Designing a minibinder against a VapC family toxin

The target is a type II toxin-antitoxin system VapC family toxin from Flavobacteriaceae: MNKLLLDSNIIIGVANGKFDISQIENTTLLVSEITRLEVFGYHKLRSQEEKLLEQFFKNIQCLPVSKTIINLAIEFRKQKSMSIGDAIIATIAINHKLPLSTANTKDFQHIEKLDLVNPLEI

The starting binder has 78 residues: SNMTVEEYEQLIRDLKAEKAEVRAEIDALRAKRAAGELSDDDRDELRLKQEVYGLIKLLIMLYRMQRRAQVREDARNQ

Co-folded model of the target and the binder:
């Protein structure tokens, strides 16, 4: 797997020791601005963690949330109840033709064009 | 990438040193827990240091991958 778009729960899971880091090691990693919001917008984020996450996000390609992405994400939310974040990250993955890494693939399985990778099920 | 292979290697060395320091802090707090001396503040600190340790590992992995990519790019441009 050459490129992989990370959901926020993968980044958090690696930090919390819930995943072995080797599960994402052999890929080119990407994130989205929505993932950045979810990670940094956490009210319990400590400064030591924030500094390390800033270095991580500074050194990884971060894909924007465009008007086109919003329009497509609206259509996904019309089809099934989805969080705003889930709809946006799924849309970014499809629009950029990237596999999406997430620990909870069932939230996305209704989306046919989405290539899902669960690092726990490798 | 806008960094050289040597710059990645230095960042990885620095992160490994920080990782070892955080590991020692975790071990000290675990020893306090085993002795029944872990305060509520110590418990919060242990949780924080464990998360910091995981994030340092994530950064080392990222820089190793970027270093590998830069090595390949340098070879193509030789």
């Amino acid at each position: 797997m050459n490129k992989l778009l990370l959901d926020s729960n993968i980044i958090i899971g690696v930090a919390n020791g819930k995943f072995d880091i080797s599960q994402i090691e052999n890929t080119t990693l990407l994130v989205s601005e929505i993932t950045r919001l979810e990670v940094f917008g956490y009210h319990k984020l400590r400064s030591q963690e924030e500094k390390l996450l800033e270095q991580f996000f500074k050194n990884i390609q971060c894909l924007p949330v465009s008007k086109t992405i919003i329009n497509l994400a609206i259509e996904f939310r019309k089809q099934k109840s989805m969080s705003i974040g889930d709809a946006i990250i799924a849309t970014i993955a499809i629009n950029h033709k990237l596999p999406l890494s997430t620990a909870n693939t069932k939230d996305f399985q209704h989306i046919e064009k989405l290539d899902l990778v669960n690092p726990l099920e490798i | 990438s806008n960094m050289t292979v040597e710059e990645y290697e230095q960042l990885i060395r620095d992160l490994k040193a920080e990782k070892a320091e955080v590991r020692a802090e975790i071990d000290a707090l675990r020893a306090k827990r085993a002795a029944g001396e872990l305060s509520d503040d110590d418990r919060d600190e242990l949780r924080l240091k464990q998360e910091v340790y995981g994030l340092i590992k994530l950064l080392i992995m990222l820089y190793r991958m970027q270093r590998r990519a830069q090595v390949r790019e340098d070879a193509r441009n030789q």

The site is largely helical. It includes nonpolar target residues (Val14, Ala15, Ile21, Leu52, Leu53, Phe56) and polar ones (Glu25, Arg46, Glu49, Asn59), and the starting binder meets it with its second helix. All structures here are computed, and every verdict on binding is a prediction from a modeled interface, not a measurement.

Each variant is made from, and compared with, the best design so far, called the reference. Mutations are always in the binder.

1. With p.Leu48Met + p.Val52Ala, the variant comes out far behind in the prediction. Binder Leu48 rests against target Arg46 and Glu49, whereas methionine finds no lasting partner. Binder Val52 contacts target Gln48 and Leu52, but alanine meets target Tyr42 in a different pose. Lost packing may unseat the helix, though neither mutation can be blamed alone.

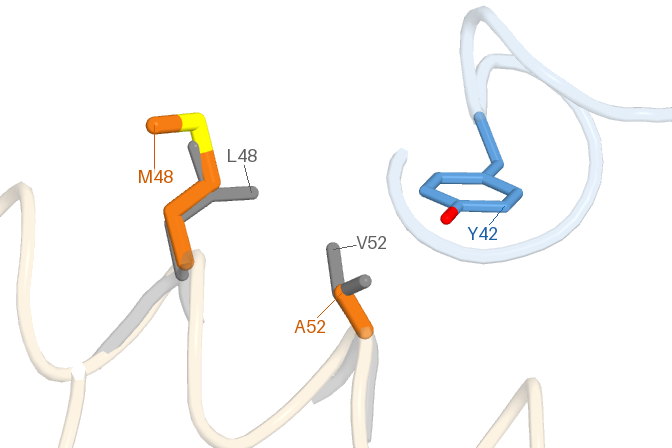
p.Leu48Met + p.Val52Ala near target Tyr42, with the old binder laid onto the new pose; old side chains are gray, new ones orange and target residues blue. Only one of the repeated predictions is pictured each time, with dashes for its possible hydrogen bonds; the discussion ignores those that don't recur across predictions.

2. The pair p.Gly54Leu + p.Leu59Met is predicted to diminish binding greatly. In the reference, binder Gly54 grazes target Val14 and Ala15, and binder Leu59 lies against target Gln55 and Phe56. The variant cannot be placed reliably, so its contacts are unknown. Leucine may crowd the space beside glycine, or methionine may fit less snugly than the branched residue it replaces.

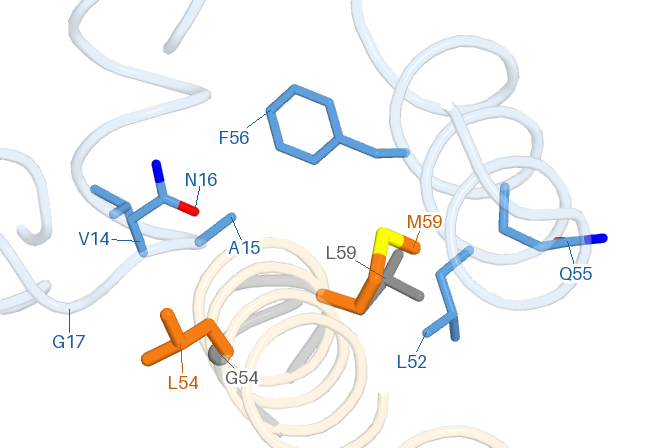
p.Gly54Leu + p.Leu59Met laid onto the earlier pose, with target Val14, Ala15, Gln55 and Phe56.

3. For p.Met3Thr + p.Ile56Asp, the prediction is essentially unchanged. Binder position 3, in a loop, loses a marginal contact with target Asn59, and position 56 keeps only a faint one with target Leu52. Neither original side chain seems essential, and the reference stays.

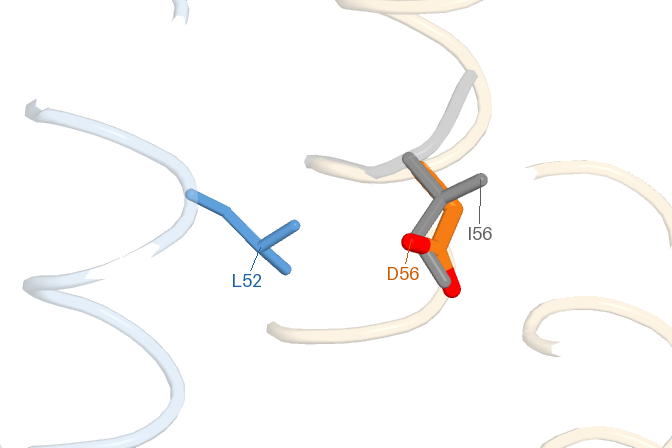
p.Ile56Asp beside target Leu52.

4. The single mutation p.Leu59Tyr makes the design much less likely to bind, by the model. Leucine's fit against target Gln55 and Phe56 gives way to an uncertain placement of the binder. A rigid ring with a polar hydroxyl probably suits this spot poorly.

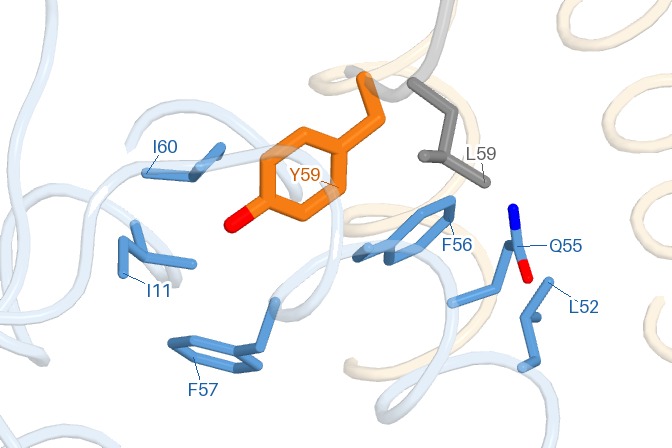
p.Leu59Tyr among target Leu52, Gln55, Phe56 and Ile60.

5. The predicted effect of p.Leu58Gln + p.Met61Ser is strongly negative. Binder Leu58 covers target Val14, Ile21 and Phe56, while binder Met61 covers target Ile21, Ile24 and Glu25. No dependable pose emerges afterward, plausibly because two polar replacements leave this oily patch without a partner.

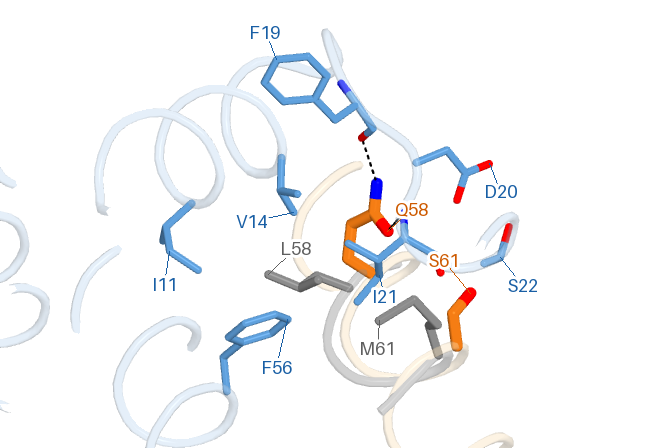
p.Leu58Gln + p.Met61Ser near target Val14, Ile21 and Phe56.

6. The mutation p.Met65Gln is predicted to boost binding. Methionine leans on target Glu25, Thr27 and Leu29, whereas glutamine forms hydrogen bonds to the backbone of target Glu25 and Thr27. Loops often leave backbone groups free to pair, which probably favors the amide. This variant becomes the reference.

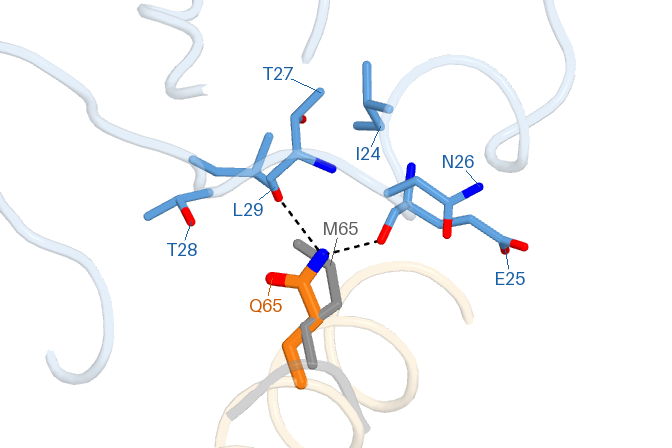
p.Met65Gln beside target residues Ile24 to Leu29.

7. The variant p.Leu59Phe + p.Leu62Ala is expected to be a much weaker binder. Both leucines contact target Phe56, with the first also reaching target Gln55 and the second target Asn59. The model finds no trustworthy arrangement without them. A ring at 59 may again fit badly, but the shortening at 62 could also contribute.

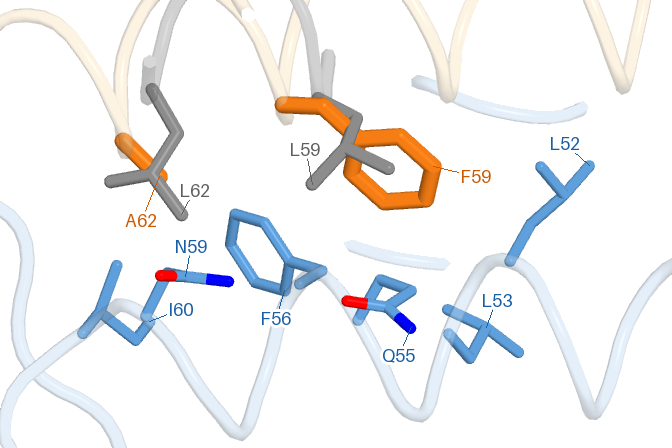
p.Leu59Phe + p.Leu62Ala near target Gln55, Phe56 and Asn59.

8. With p.Leu58Tyr + p.Leu59Tyr, predicted binding falls sharply. Both leucines adjoin target Phe56, and the variant's position on the target is unresolved. Tyrosine at 59 is damaging alone in variant 4, so we learn little about 58.

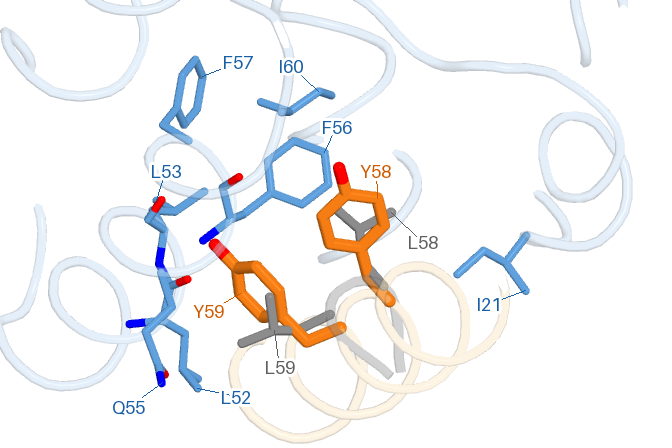
p.Leu58Tyr + p.Leu59Tyr laid onto the earlier pose, with target Ile21, Gln55 and Phe56.

9. The combination p.Leu48Ala + p.Leu59Phe comes out far behind in the prediction. The original side chains meet target Arg46 and Glu49, and target Gln55 and Phe56, respectively, but the new ones cannot be located with confidence. Every variant so far that replaces binder Leu59 fares badly, suggesting a need for leucine's shape.

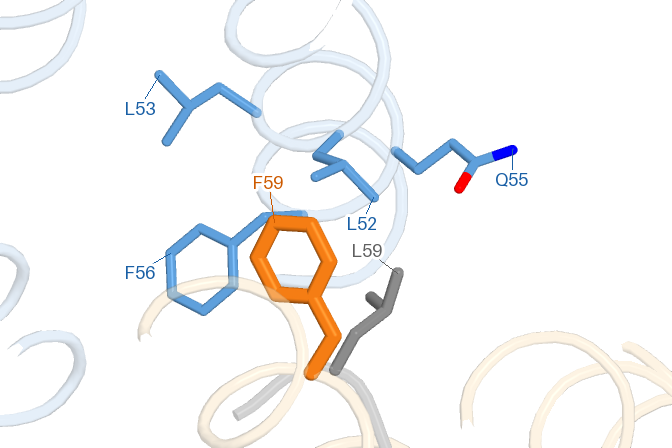
p.Leu59Phe near target Leu52, Leu53, Gln55 and Phe56.

10. The pair p.Leu48Gly + p.Tyr63Phe draws level in the prediction and is not kept. Glycine only brushes target Arg46 and Glu49. Phenylalanine loses tyrosine's hydrogen bond to target Asn59 but lies against it and target Gln55. New salt bridges from binder Asp44 and Glu51 to target Arg46 may compensate. Binder Leu48 appears dispensable, which points toward position 59 as the trouble in variant 9.

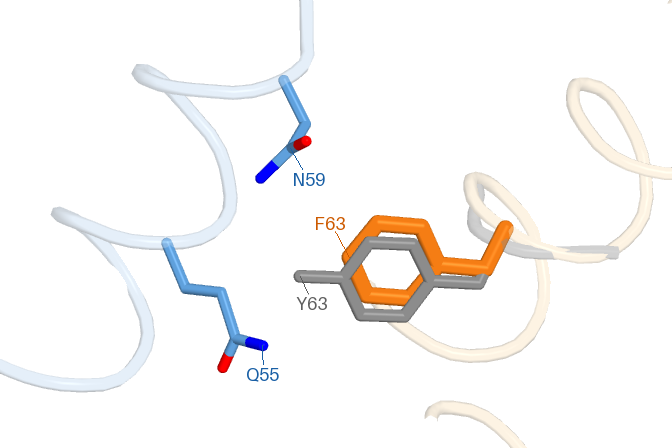
p.Tyr63Phe beside target Gln55 and Asn59.

11. For p.Val22Asn + p.Lys49Thr, the predicted effect is negligible. Binder position 22, on the first helix, has no persistent target contact in either form. Threonine gives up lysine's hydrogen bond to target Gln48, which seems to be worth little. The reference stays.

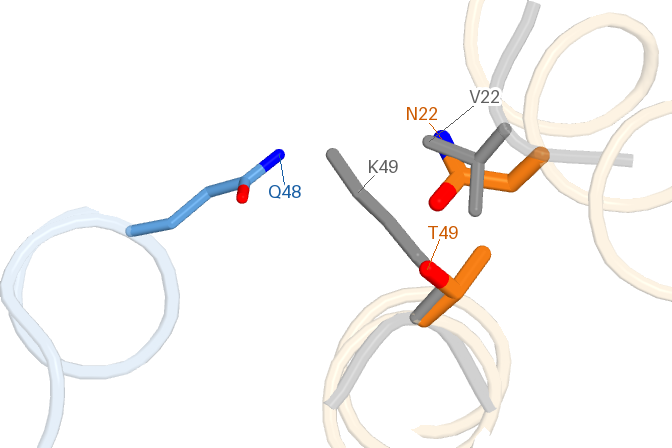
p.Val22Asn + p.Lys49Thr, with target Gln48.

12. The variant p.Gln50Glu + p.Gln65Lys is about as likely to bind as the reference, by the model. The pose shifts, and binder position 50 trades a slight contact with target Ala15 for packing against target Ile12. Lysine keeps the hydrogen bond to the backbone of target Glu25, but not that to target Thr27. Binder Glu18 and Glu25 gain salt bridges to target Arg46 while binder Leu48 loses contacts, so the changes may cancel. Neither mutation is kept.

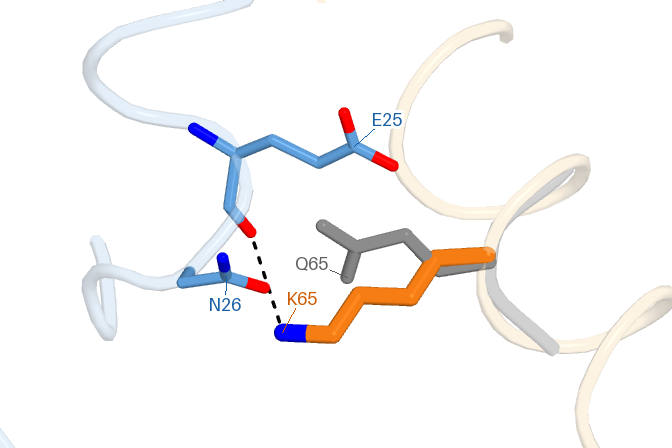
p.Gln65Lys near target Glu25 and Asn26, with the old binder laid onto the new pose.

13. Together, p.Leu55Ser + p.Leu58Phe are predicted to diminish binding severely. Binder Leu55 spans target Ala15, Glu49, Leu52 and Leu53, whereas serine only skims the alanine. Phenylalanine retains Leu58's partners, but the pose shifts and binder Met61 leaves target Ile24. The likely cost is the packing Leu55 supplies in this pose, although the ring may share the blame.

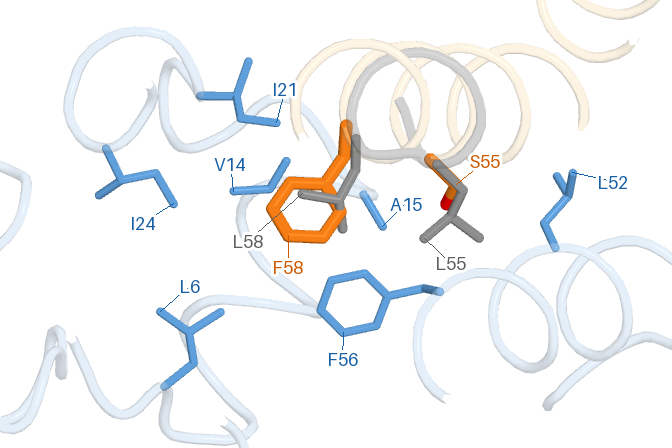
p.Leu55Ser + p.Leu58Phe near target Val14, Ala15, Ile21, Leu52 and Phe56.

14. The predicted effect of p.Leu48Phe + p.Glu51Ile is positive. In a shifted pose, phenylalanine reaches target Val39, Tyr42, Leu45 and Glu49, where leucine meets only target Arg46 and Glu49. Binder Glu51 sits near the like charge of target Glu49, while isoleucine settles against target Ser8, Ile12, Glu38 and Val39. Broader nonpolar burial and relief of repulsion may both help, and the pair shares the credit. Binder Glu25 also gains a salt bridge to target Arg46, and binder Leu55 leaves target Ala15, Glu49 and Leu52. This variant becomes the reference.

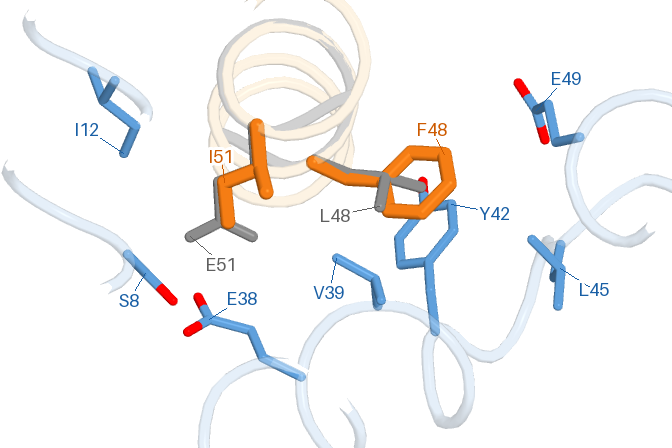
p.Leu48Phe + p.Glu51Ile among target Ile12, Val39, Tyr42 and Leu45, with the old binder laid onto the new pose.

15. With p.Val52Leu + p.Leu55Ser, the design is expected to be a stronger binder. Valine scarcely reaches target Leu52, but the longer leucine engages target Glu49, Leu52 and Leu53. Serine keeps Leu55's contact with target Phe56 and loses that with target Ile11. Why does the outcome differ from variant 13? Binder position 52 now covers much of the surface that Leu55 originally held, so a small residue at 55 is probably affordable. Both mutations enter the reference.

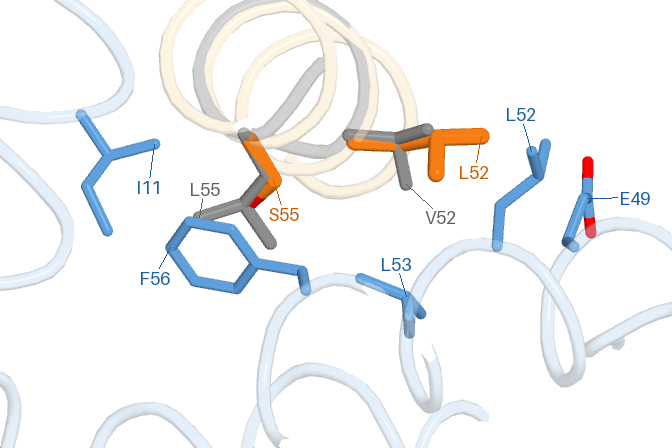
p.Val52Leu + p.Leu55Ser near target Ile11, Glu49, Leu52, Leu53 and Phe56.

16. The mutation p.Gln65Asn leaves predicted binding about where it is. The shorter amide makes the same hydrogen bond to the backbone of target Glu25 that glutamine makes in the reference. As with lysine, a donor seems to matter more than its exact length. The reference stays.

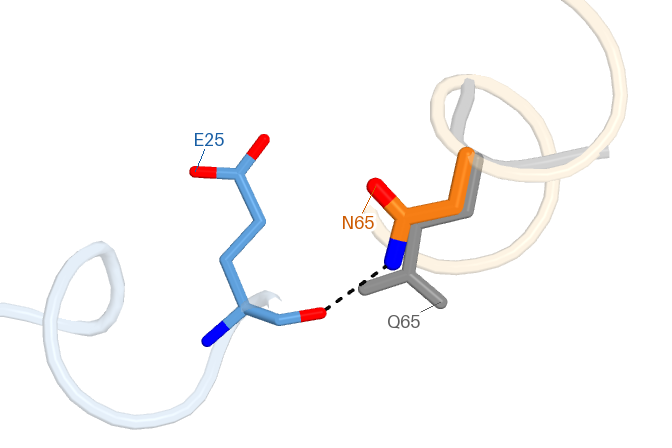
p.Gln65Asn beside target Glu25.

The best design is variant 15, carrying p.Leu48Phe + p.Glu51Ile + p.Val52Leu + p.Leu55Ser + p.Met65Gln. It comes out far ahead of the start in the prediction, with a confidently modeled interface.

Its sequence is: SNMTVEEYEQLIRDLKAEKAEVRAEIDALRAKRAAGELSDDDRDELRFKQILYGSIKLLIMLYRQQRRAQVREDARNQ

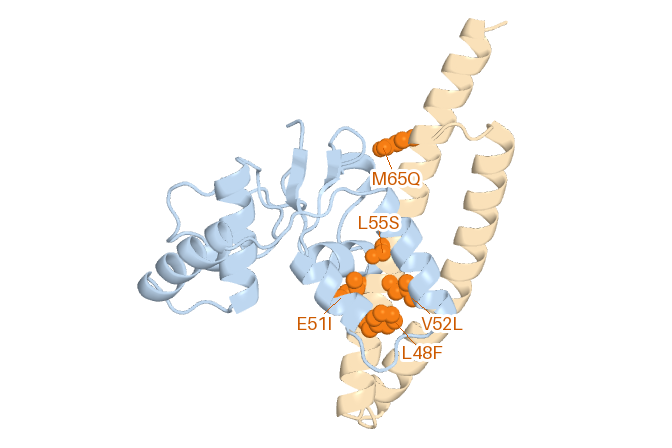
The final complex, with the target pale blue, the binder pale orange and side chains that differ from the start as orange spheres.

What does this target want? The predictions favor a nonpolar stripe along the binder's second helix. Phe48 and Ile51 cover the region around target Ile12, Val39, Tyr42 and Leu45, and a leucine at binder position 52 reaches target Leu52 and Leu53. Binder Leu58, Leu59, Met61 and Leu62 continue the stripe across target Val14, Ile21, Phe56 and Asn59. At the edge, binder position 65 does best with a hydrogen-bond donor for the target's loop backbone. Binder Glu25, Arg47 and Lys49 add salt bridges to target Arg46, Glu38 and Glu49, respectively, though their individual worth is untested.

The predictions argue against replacing binder Leu59, especially with an aromatic ring, and against making positions 58 and 61 polar together. They favor serine at 55 only in the shifted pose with leucine at 52, so a side chain should be shortened with an eye to whether a neighbor can cover the surface it leaves.